The target is a NIPSNAP family protein from an Oscillospiraceae bacterium.

Target sequence: MMYEVRIYRAKEGKFDKICNRFSDGTLRIFEKLNIEVTDFWIDKNKGVLVYVCKFDDIADQAKKWGLFSGDPEWKDLKMKSEENGPLLESIESFNMERAPFFNSK

Starting nanobody (both chains numbered sequentially, with no antibody scheme): EVQLVESGGGLVQTGDSLRLSCAASGSTGIIYAMAWFRQAPGKQRELVARVTNSGNTEYADFAKVRFTISRDTAKQTVYLQMSSLRPEDTAVYYCAVGDDSGMYWGQGTQVTVSS

Predicted starting complex, target first:
Amino acid sequence: MMYEVRIYRAKEGKFDKICNRFSDGTLRIFEKLNIEVTDFWIDKNKGVLVYVCKFDDIADQAKKWGLFSGDPEWKDLKMKSEENGPLLESIESFNMERAPFFNSK
Amino acid sequence: EVQLVESGGGLVQTGDSLRLSCAASGSTGIIYAMAWFRQAPGKQRELVARVTNSGNTEYADFAKVRFTISRDTAKQTVYLQMSSLRPEDTAVYYCAVGDDSGMYWGQGTQVTVSS
Repeated sequence: MMYEVRIYRAKEGKFDKICNRFSDGTLRIFEKLNIEVTDFWIDKNKGVLVYVCKFDDIADQAKKWGLFSGDPEWKDLKMKSEENGPLLESIESFNMERAPFFNSK
Repeated sequence: EVQLVESGGGLVQTGDSLRLSCAASGSTGIIYAMAWFRQAPGKQRELVARVTNSGNTEYADFAKVRFTISRDTAKQTVYLQMSSLRPEDTAVYYCAVGDDSGMYWGQGTQVTVSS
């Protein structure tokens, strides 16, 4: 069992658009492709989104991101959302495990 | 859109070294990670090594000592230096790239290690 923390930094003026892209389609496409999102946070002042995906292992992670990149619905959504330019300045990704010292009941 | 061209595979003998390279070209977004996977006949595709845009690396246990992943950000190229090769390293090696659209695979390059 593994987790991936993803940190998106929006381009200036694009934060609302990236949030809307998630709410209007990306999260549903994740559900369609069995990409489980466990947590999602935003910092609207700095234009940052942080979310955590859960995968069985690194092979499952690679397979599911491959399915995502090839999904026609996602391709259409990305193309339409970025018709006035890219939305993101950067993406960071960290593969992680649950900290054994923390009980998050 | 994103095209991955692997090179450097071939037939080598036990104990030899080999360097694989993979260049990402075409319409690339924000690349956040590059990786090597391998697949032997009848086996599942498995990670060999991964490097992020921040330079963080991750290796499979079998690769930690003998293999080194590196990248040239200016050329959008990832390398896998393989040393002390063994017959069990025989596989098709696949390049993978993660960008803001998801993950893409190369066509693979065959590495065959004879005894």

All structures and outcomes here were computed, with each substitution's effect inferred from a predicted complex rather than measured.

The first design, I30D/S101D, was flagged for a large predicted loss of affinity against the starting nanobody, which remained the reference. In CDR1, I30 had rested against target L88, E89 and S90, whereas aspartate found no lasting partner. In CDR3, D101 traded serine's hydrogen bonds with target W74 and K78 for a K78 salt bridge and a backbone bond to target S69. The new charge pair may not have made up for the lost hydrophobic cover.

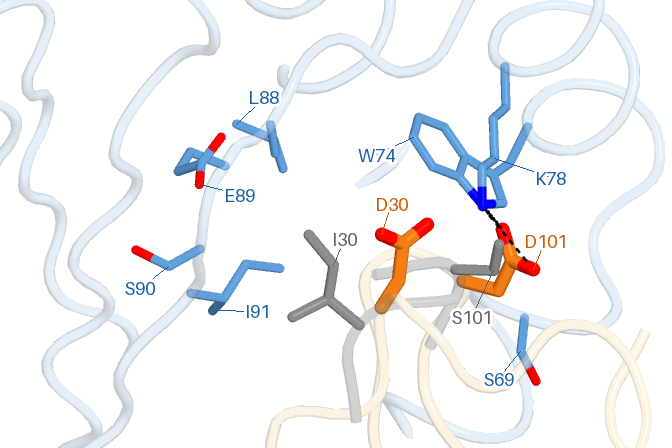
I30D/S101D near target S69, W74, K78 and L88 to I91, with old side chains gray, new ones orange and target residues blue. Here and below, any dashes link polar atoms that lie close in one sampled model; the text counts only contacts that most of the models share.

With Y32N/S101F/Y104F included, the binder was predicted to fall far short of the reference. The model could not place it reliably, so there were no new contacts to read. The design had removed a CDR1 tyrosine that lay against target R6, I91 and S93, the serine hydroxyl by target K78, and the hydroxyl of the CDR3 tyrosine beside target S69. Any of these could have mattered.

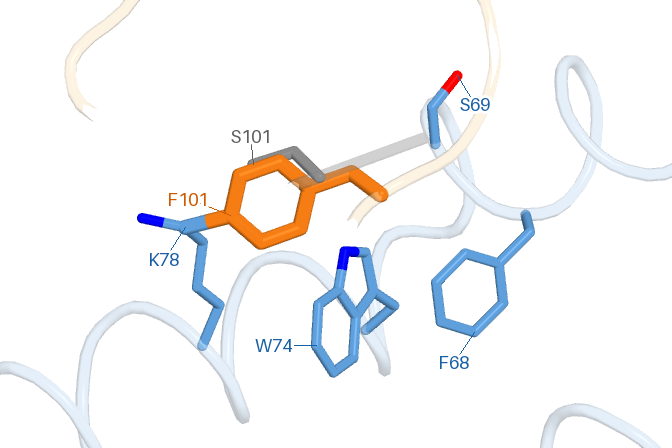
S101F with target F68, S69, W74 and K78.

Following T28D/S101G, predicted binding was essentially unaltered, and the reference stayed. T28 in CDR1 had no regular partner, and D28 only grazed target K78, E82 and P86. G101 gave up serine's bonds to target W74 and K78 but paired its backbone with that of target S69. Nearby, binder D99 gained a backbone hydrogen bond to target R6, and binder D100 reached target Y8 and R21. Gains and losses apparently balanced.

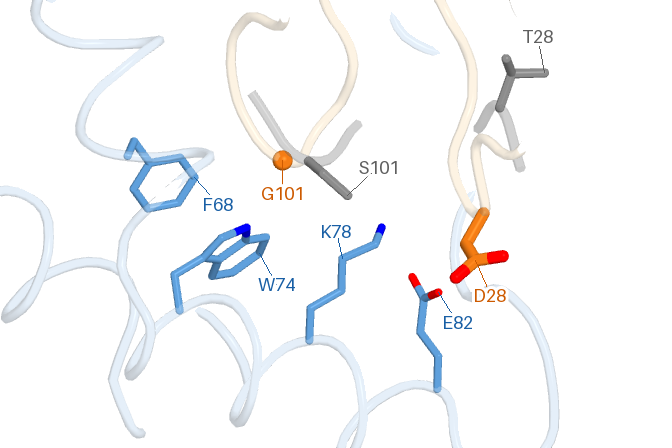
T28D/S101G with target F68, W74, K78 and E82.

Y32S/S101G was flagged for a predicted gain in affinity and became the reference. S32 kept only the contact with target I91, losing tyrosine's hydrogen bond to target R6 and its contact with S93. G101 again bonded to the backbone of target S69, and binder D99 again engaged target R6. Binder I30 also reached target I91, and binder S54 hydrogen-bonded to target E92. Smaller side chains may have let the loops settle closer, though neither substitution was tested alone.

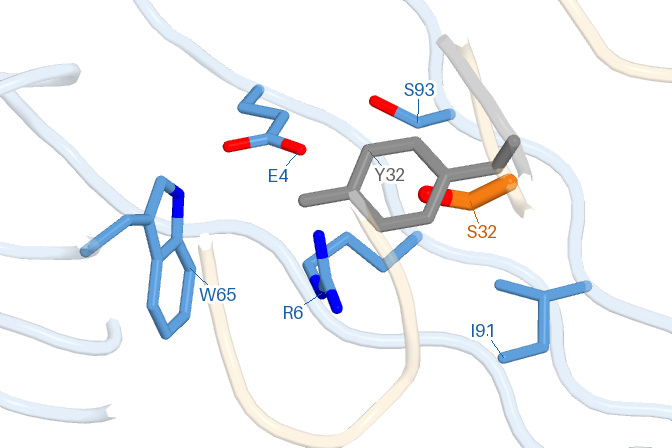
Y32S with target E4, R6, W65, I91 and S93.

Carrying D100N/G101Y, the binder was expected to underperform this new reference by a wide margin. D100 had lain against target Y8, L88 and I91 while forming salt bridges with R21 and K78. Neutral asparagine kept the L88 and I91 contacts but lost the rest. Y101 reached target W74, K78 and E82 at the cost of the S69 backbone bond, and CDR2 lost hydrogen bonds to target E92 and N95. The ring's new contacts seemed a poor exchange for those polar pairings.

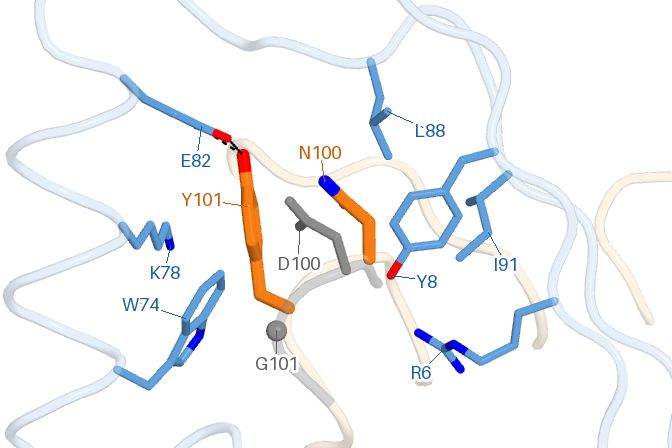
D100N/G101Y with target R6, Y8, W74, K78, E82, L88 and I91.

After R50L/D100V, predicted binding was sharply reduced, and no dependable complex emerged. R50 in CDR2 had hydrogen-bonded to target S93, including its backbone, and D100 had paired with target R21 and K78. Leucine and valine side chains can do neither job, so the design had stripped polar contacts from two loops at once.

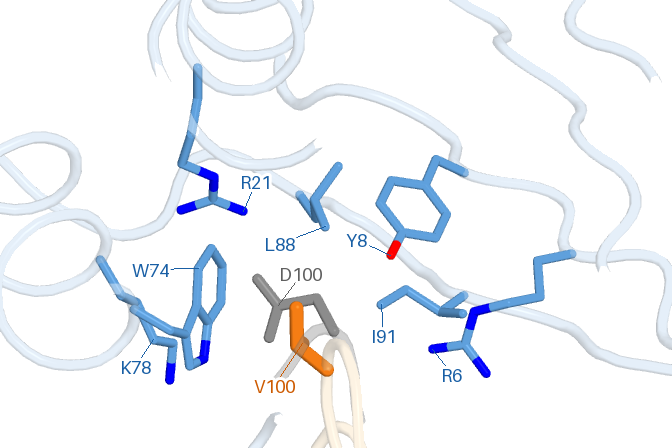
D100V with target R6, Y8, R21, W74, K78, L88 and I91.

S54N/D100V drew a flag for a large predicted drop in affinity. In CDR2, N54 still hydrogen-bonded to target E92, although serine's backbone bond was gone. V100 nestled against target Y8, W74, K78 and L88 without any salt bridge. Since position 54 kept its partner, the missing charge at 100 looked the likelier cause: hydrophobic contact probably could not replace a carboxylate between two basic residues.

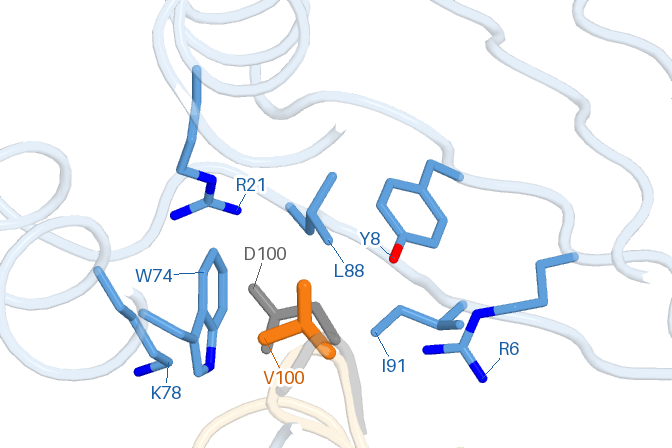
D100V with target Y8, R21, W74, K78, L88 and I91.

As long as it carried D100Y/Y104S, the binder was predicted to trail the reference badly. Its position on the target was too uncertain to interpret. Tyrosine put a bulky neutral ring where aspartate had met target R21 and K78, while serine removed the ring that had leaned on target S69. Their separate effects could not be resolved.

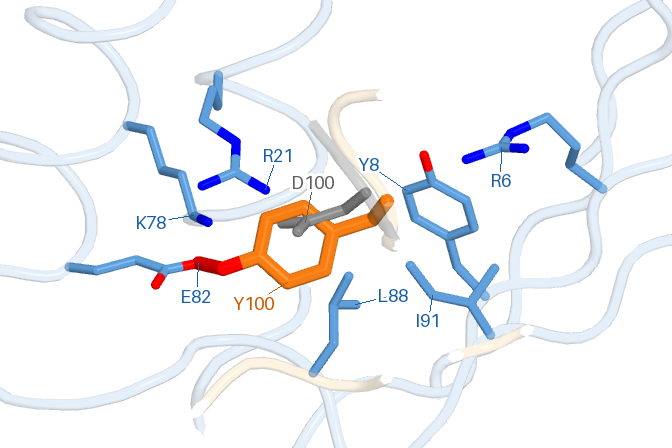
D100Y with target R6, Y8, R21, K78, E82, L88 and I91.

Following R50Y/N53E/D99G, modelled binding was much weaker. Y50 lost arginine's hydrogen bonds to target S93 and merely brushed N95, while binder E58 lost its own bond to target N95. Position 53 in CDR2 was marginal before and after, although glutamate added negative charge near an acidic target strand. G99 kept the backbone bond to target R6, so the visible damage lay mainly in CDR2.

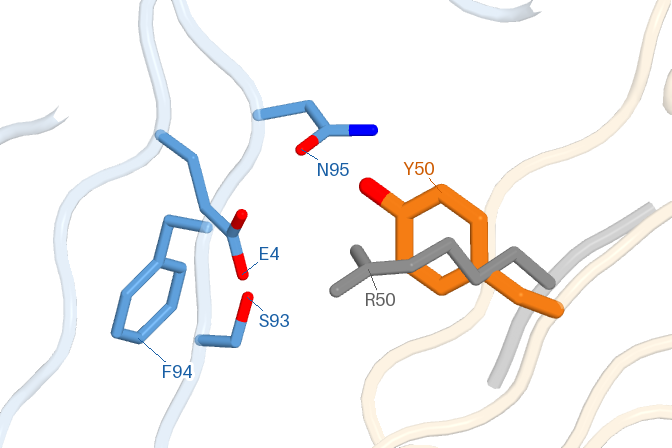
R50Y with target E4, S93, F94 and N95.

The flag on S54N/D100W/Y104G was for a large predicted loss of affinity. The whole binder shifted. W100 left the site by target R21 and K78 for target Q61, A62 and W65, G104 lost contact, and N54 no longer hydrogen-bonded to target E92. Binder I30 came away from target S90 and I91, and binder R50 ended up near the like-charged target R6. Tryptophan may simply have been too large for aspartate's place.

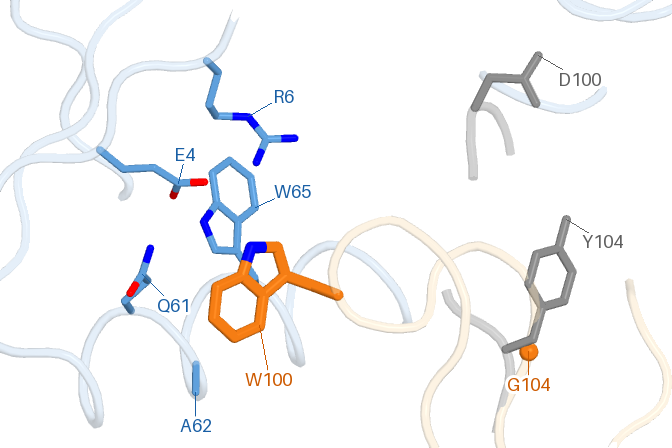
D100W/Y104G with target E4, R6, Q61, A62 and W65, the old binder laid onto the new pose.

With D99S/G102A in CDR3, the binder was expected to fall well below the reference. A102 pressed against target F68 and S69, which glycine had only skimmed. S99 lost the backbone bond to target R6, and binder G101 took it up instead. Binder D100 lost target Y8 and R21, and binder S54 lost its side-chain bond to target E92. This suggested that even an added methyl could disturb the loop, although D99S may have contributed.

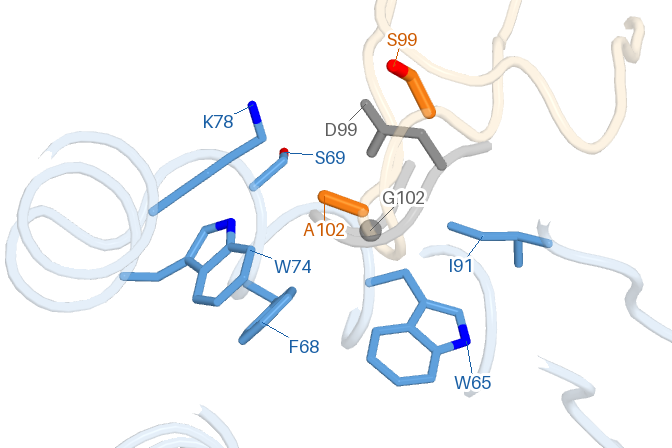
D99S/G102A with target W65, F68, S69, W74, K78 and I91.

Following S32Y/S54R/Y104H, predicted binding was enhanced, and this design became the reference. The restored Y32 hydrogen-bonded to target R6 and lay across R6, I91 and S93, now with glycine at binder position 101. R54 replaced serine's hydrogen bonds to target E92 with a salt bridge, and H104 kept tyrosine's contact with target S69. Binder R50 and E58 lost their bonds to target S93 and N95, so those were dispensable here. The ring and the charge pair were both plausible contributors, but neither was isolated.

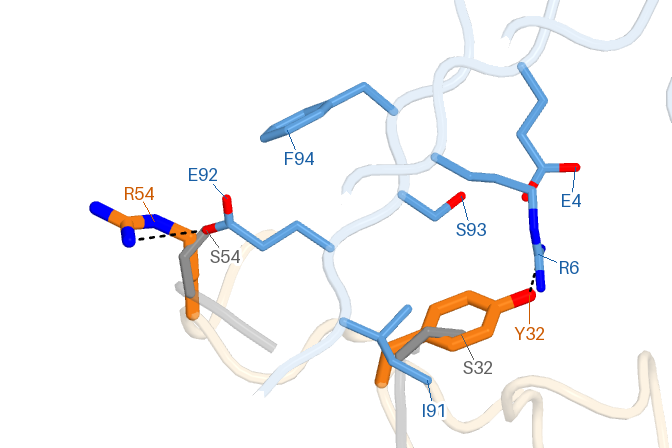
S32Y/S54R with target E4, R6 and I91 to F94.

G29S/M103L was flagged for a predicted affinity gain and was carried forward as the reference. G29 in CDR1 had made no consistent contact, whereas serine's hydroxyl offered a partner for target K78 and a hydrogen bond formed. L103 in CDR3 reproduced methionine's contacts, sitting against target A62 and W65 with backbone bonds to W65 and S69. The K78 bond was the visible addition, though the less flexible leucine might also have suited that hydrophobic helix face.

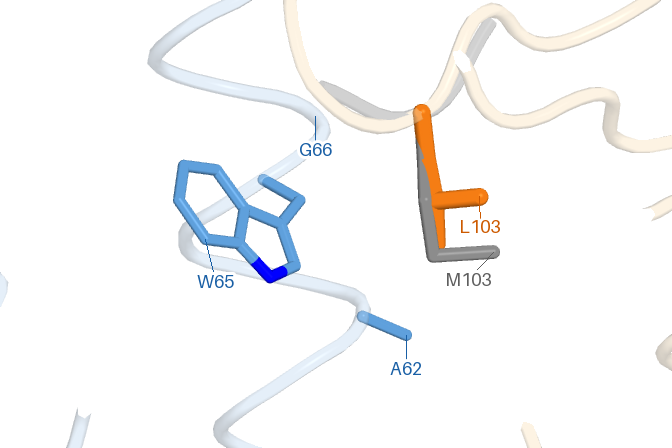
M103L with target A62, W65 and G66.

With T28L/G101F/G102S present, the binder was predicted to do far worse than the reference. F101 kept the backbone bond to target S69 and buried its ring among target F22, F30, Y51, W65, F68 and W74, while S102 hydrogen-bonded to target W74. However, L28 lost threonine's faint contacts, binder E1 lost a salt bridge to target K75, and binder S29 and I30 lost target K78 and E89. Filling the aromatic pocket may have pulled the binder out of place elsewhere.

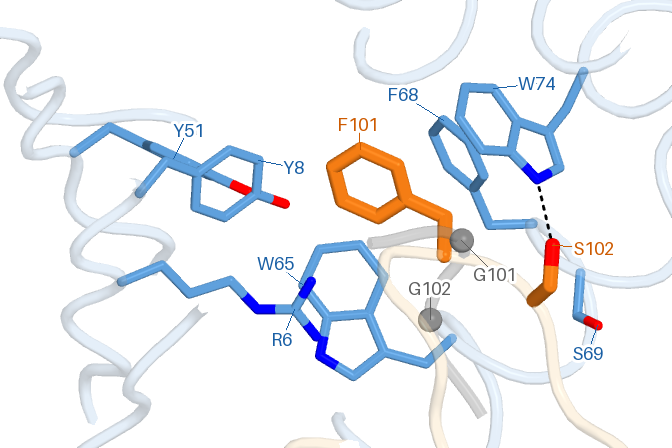
G101F/G102S with target R6, Y8, Y51, W65, F68, S69 and W74.

After T28L/D99S, predicted binding was reduced. L28 again had no partner, where threonine had grazed target E82 and P86. S99 kept the backbone bond to target R6, and binder D100 gained contact with target I91, but binder I30 slipped off target L88 and E89. A loosened CDR1 was one possible explanation, and losing an acidic residue near target R6 was another.

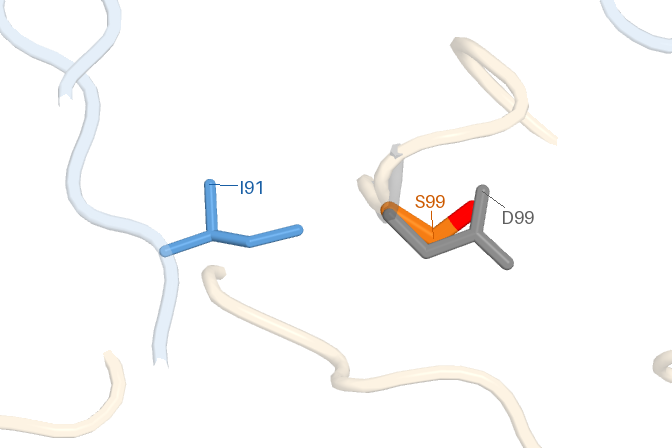
D99S with target I91.

S29N/D99F earned a flag for a predicted loss of affinity. N29 preserved the hydrogen bond to target K78, and F99 preserved the backbone bond to target R6. The new ring leaned on target S69, while binder H104 lost its contact there. So little changed that the contacts did not clearly explain the decline.

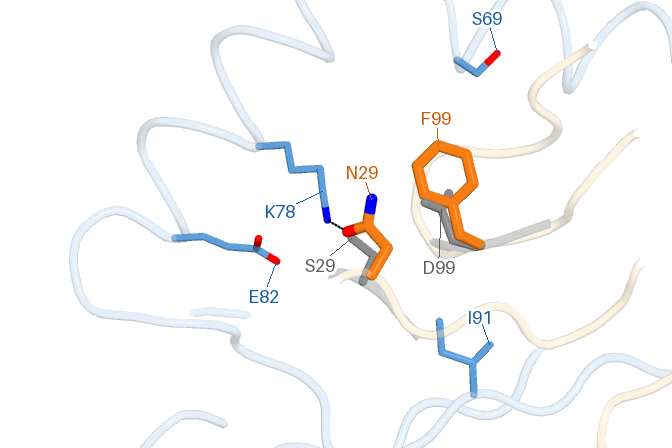
S29N/D99F with target S69, K78, E82 and I91.

So long as E58M/D100T/G102L was included, the binder was expected to lag far behind the reference. The model gave no trustworthy arrangement. E58 in CDR2 had only skimmed target I58, so the CDR3 changes were the stronger suspects. Threonine could not form salt bridges with target R21 and K78, and leucine added bulk where glycine had sat by target R6, W65, F68 and S69.

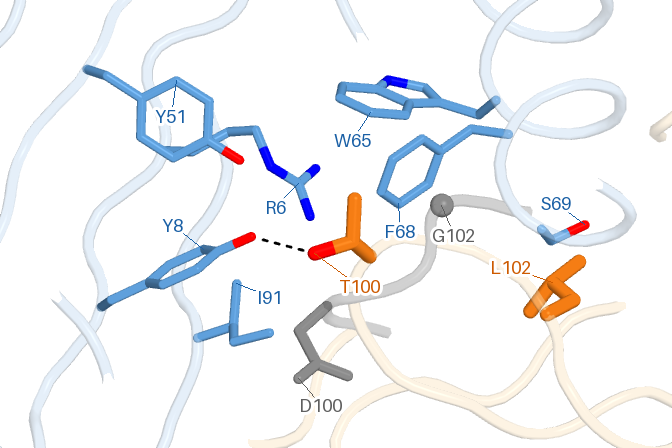
D100T/G102L with target R6, Y8, Y51, W65, F68, S69 and I91.

Following I30D/N53L, computed binding was weaker. Isoleucine had covered target L88 through I91, but aspartate kept only I91, and neighbouring binder S29 lost its bond to target K78. L53 gave up what had been just a faint touch on target I91. As in the earlier I30D design, a carboxylate seemed ill suited to a stretch containing hydrophobic side chains and the acidic target E89.

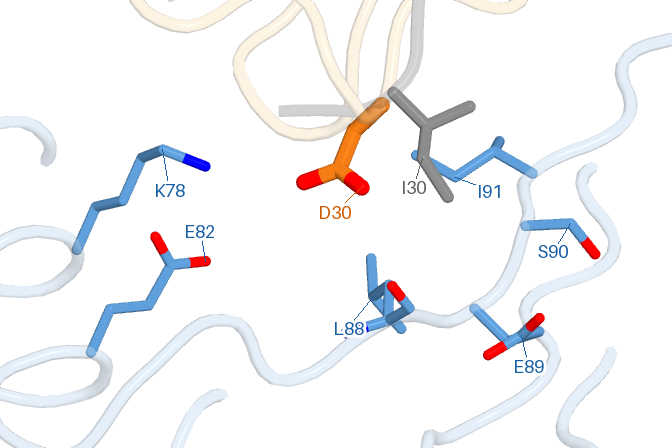
I30D with target K78, E82 and L88 to I91.

Y32K/D99P/L103E was flagged for a large predicted loss of affinity, with no reliable placement on the target. Lysine brought positive charge to where tyrosine had met target R6. Proline constrained the backbone at a position that had hydrogen-bonded to that same arginine, and glutamate put a charge where leucine had covered target A62 and W65. Each was a plausible liability.

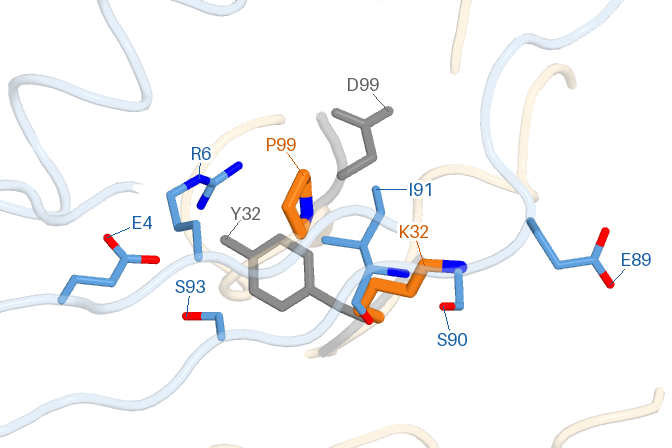
Y32K/D99P with target E4, R6, E89 to I91 and S93, the variant laid onto the earlier design's pose.

The best design overall was the one produced by G29S/M103L. It differed from the start by G29S/S54R/S101G/M103L/Y104H, with Y32 changed and then restored. Its interface was modelled with confidence, and it was predicted to bind far better than the starting nanobody.

Final sequence: EVQLVESGGGLVQTGDSLRLSCAASGSTSIIYAMAWFRQAPGKQRELVARVTNRGNTEYADFAKVRFTISRDTAKQTVYLQMSSLRPEDTAVYYCAVGDDGGLHWGQGTQVTVSS

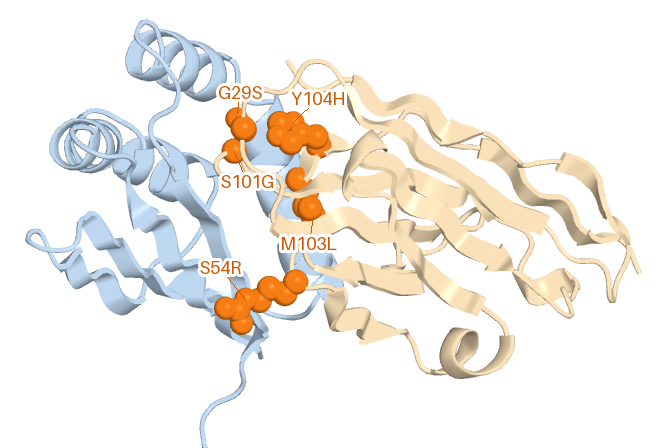
The final complex, with the target pale blue, the binder pale orange and side chains that differ from the start as orange spheres.

For this target, the predictions favored a CDR3 built around aspartate at binder position 100, paired with target R21 and K78 despite the nearby E82. Every design that replaced it fared far worse, although all carried other substitutions. Glycines at binder 101 and 102 and aspartate at 99 were favored beside it, with backbone bonds reaching target S69 and R6. Binder 103 suited a hydrophobic side chain against target A62 and W65, and 104 accepted tyrosine or histidine by target S69. Framework F37, L47 and W105, which were never varied, covered target I58 and A62.

In CDR1, the predictions favored a small hydrogen-bonding residue at 29 for target K78 and isoleucine at 30 along target L88 to I91. Tyrosine at 32 spanned target R6, I91 and S93, although serine also appeared in an improved design. In CDR2, the best design paired arginine at 54 with target E92 and retained R50, whose replacements appeared only in much poorer designs.

The changes to avoid, on these predictions, were neutralizing binder 100, putting an acid at 30, and adding bulk at 100 to 102, even where a large ring found plenty of new contacts.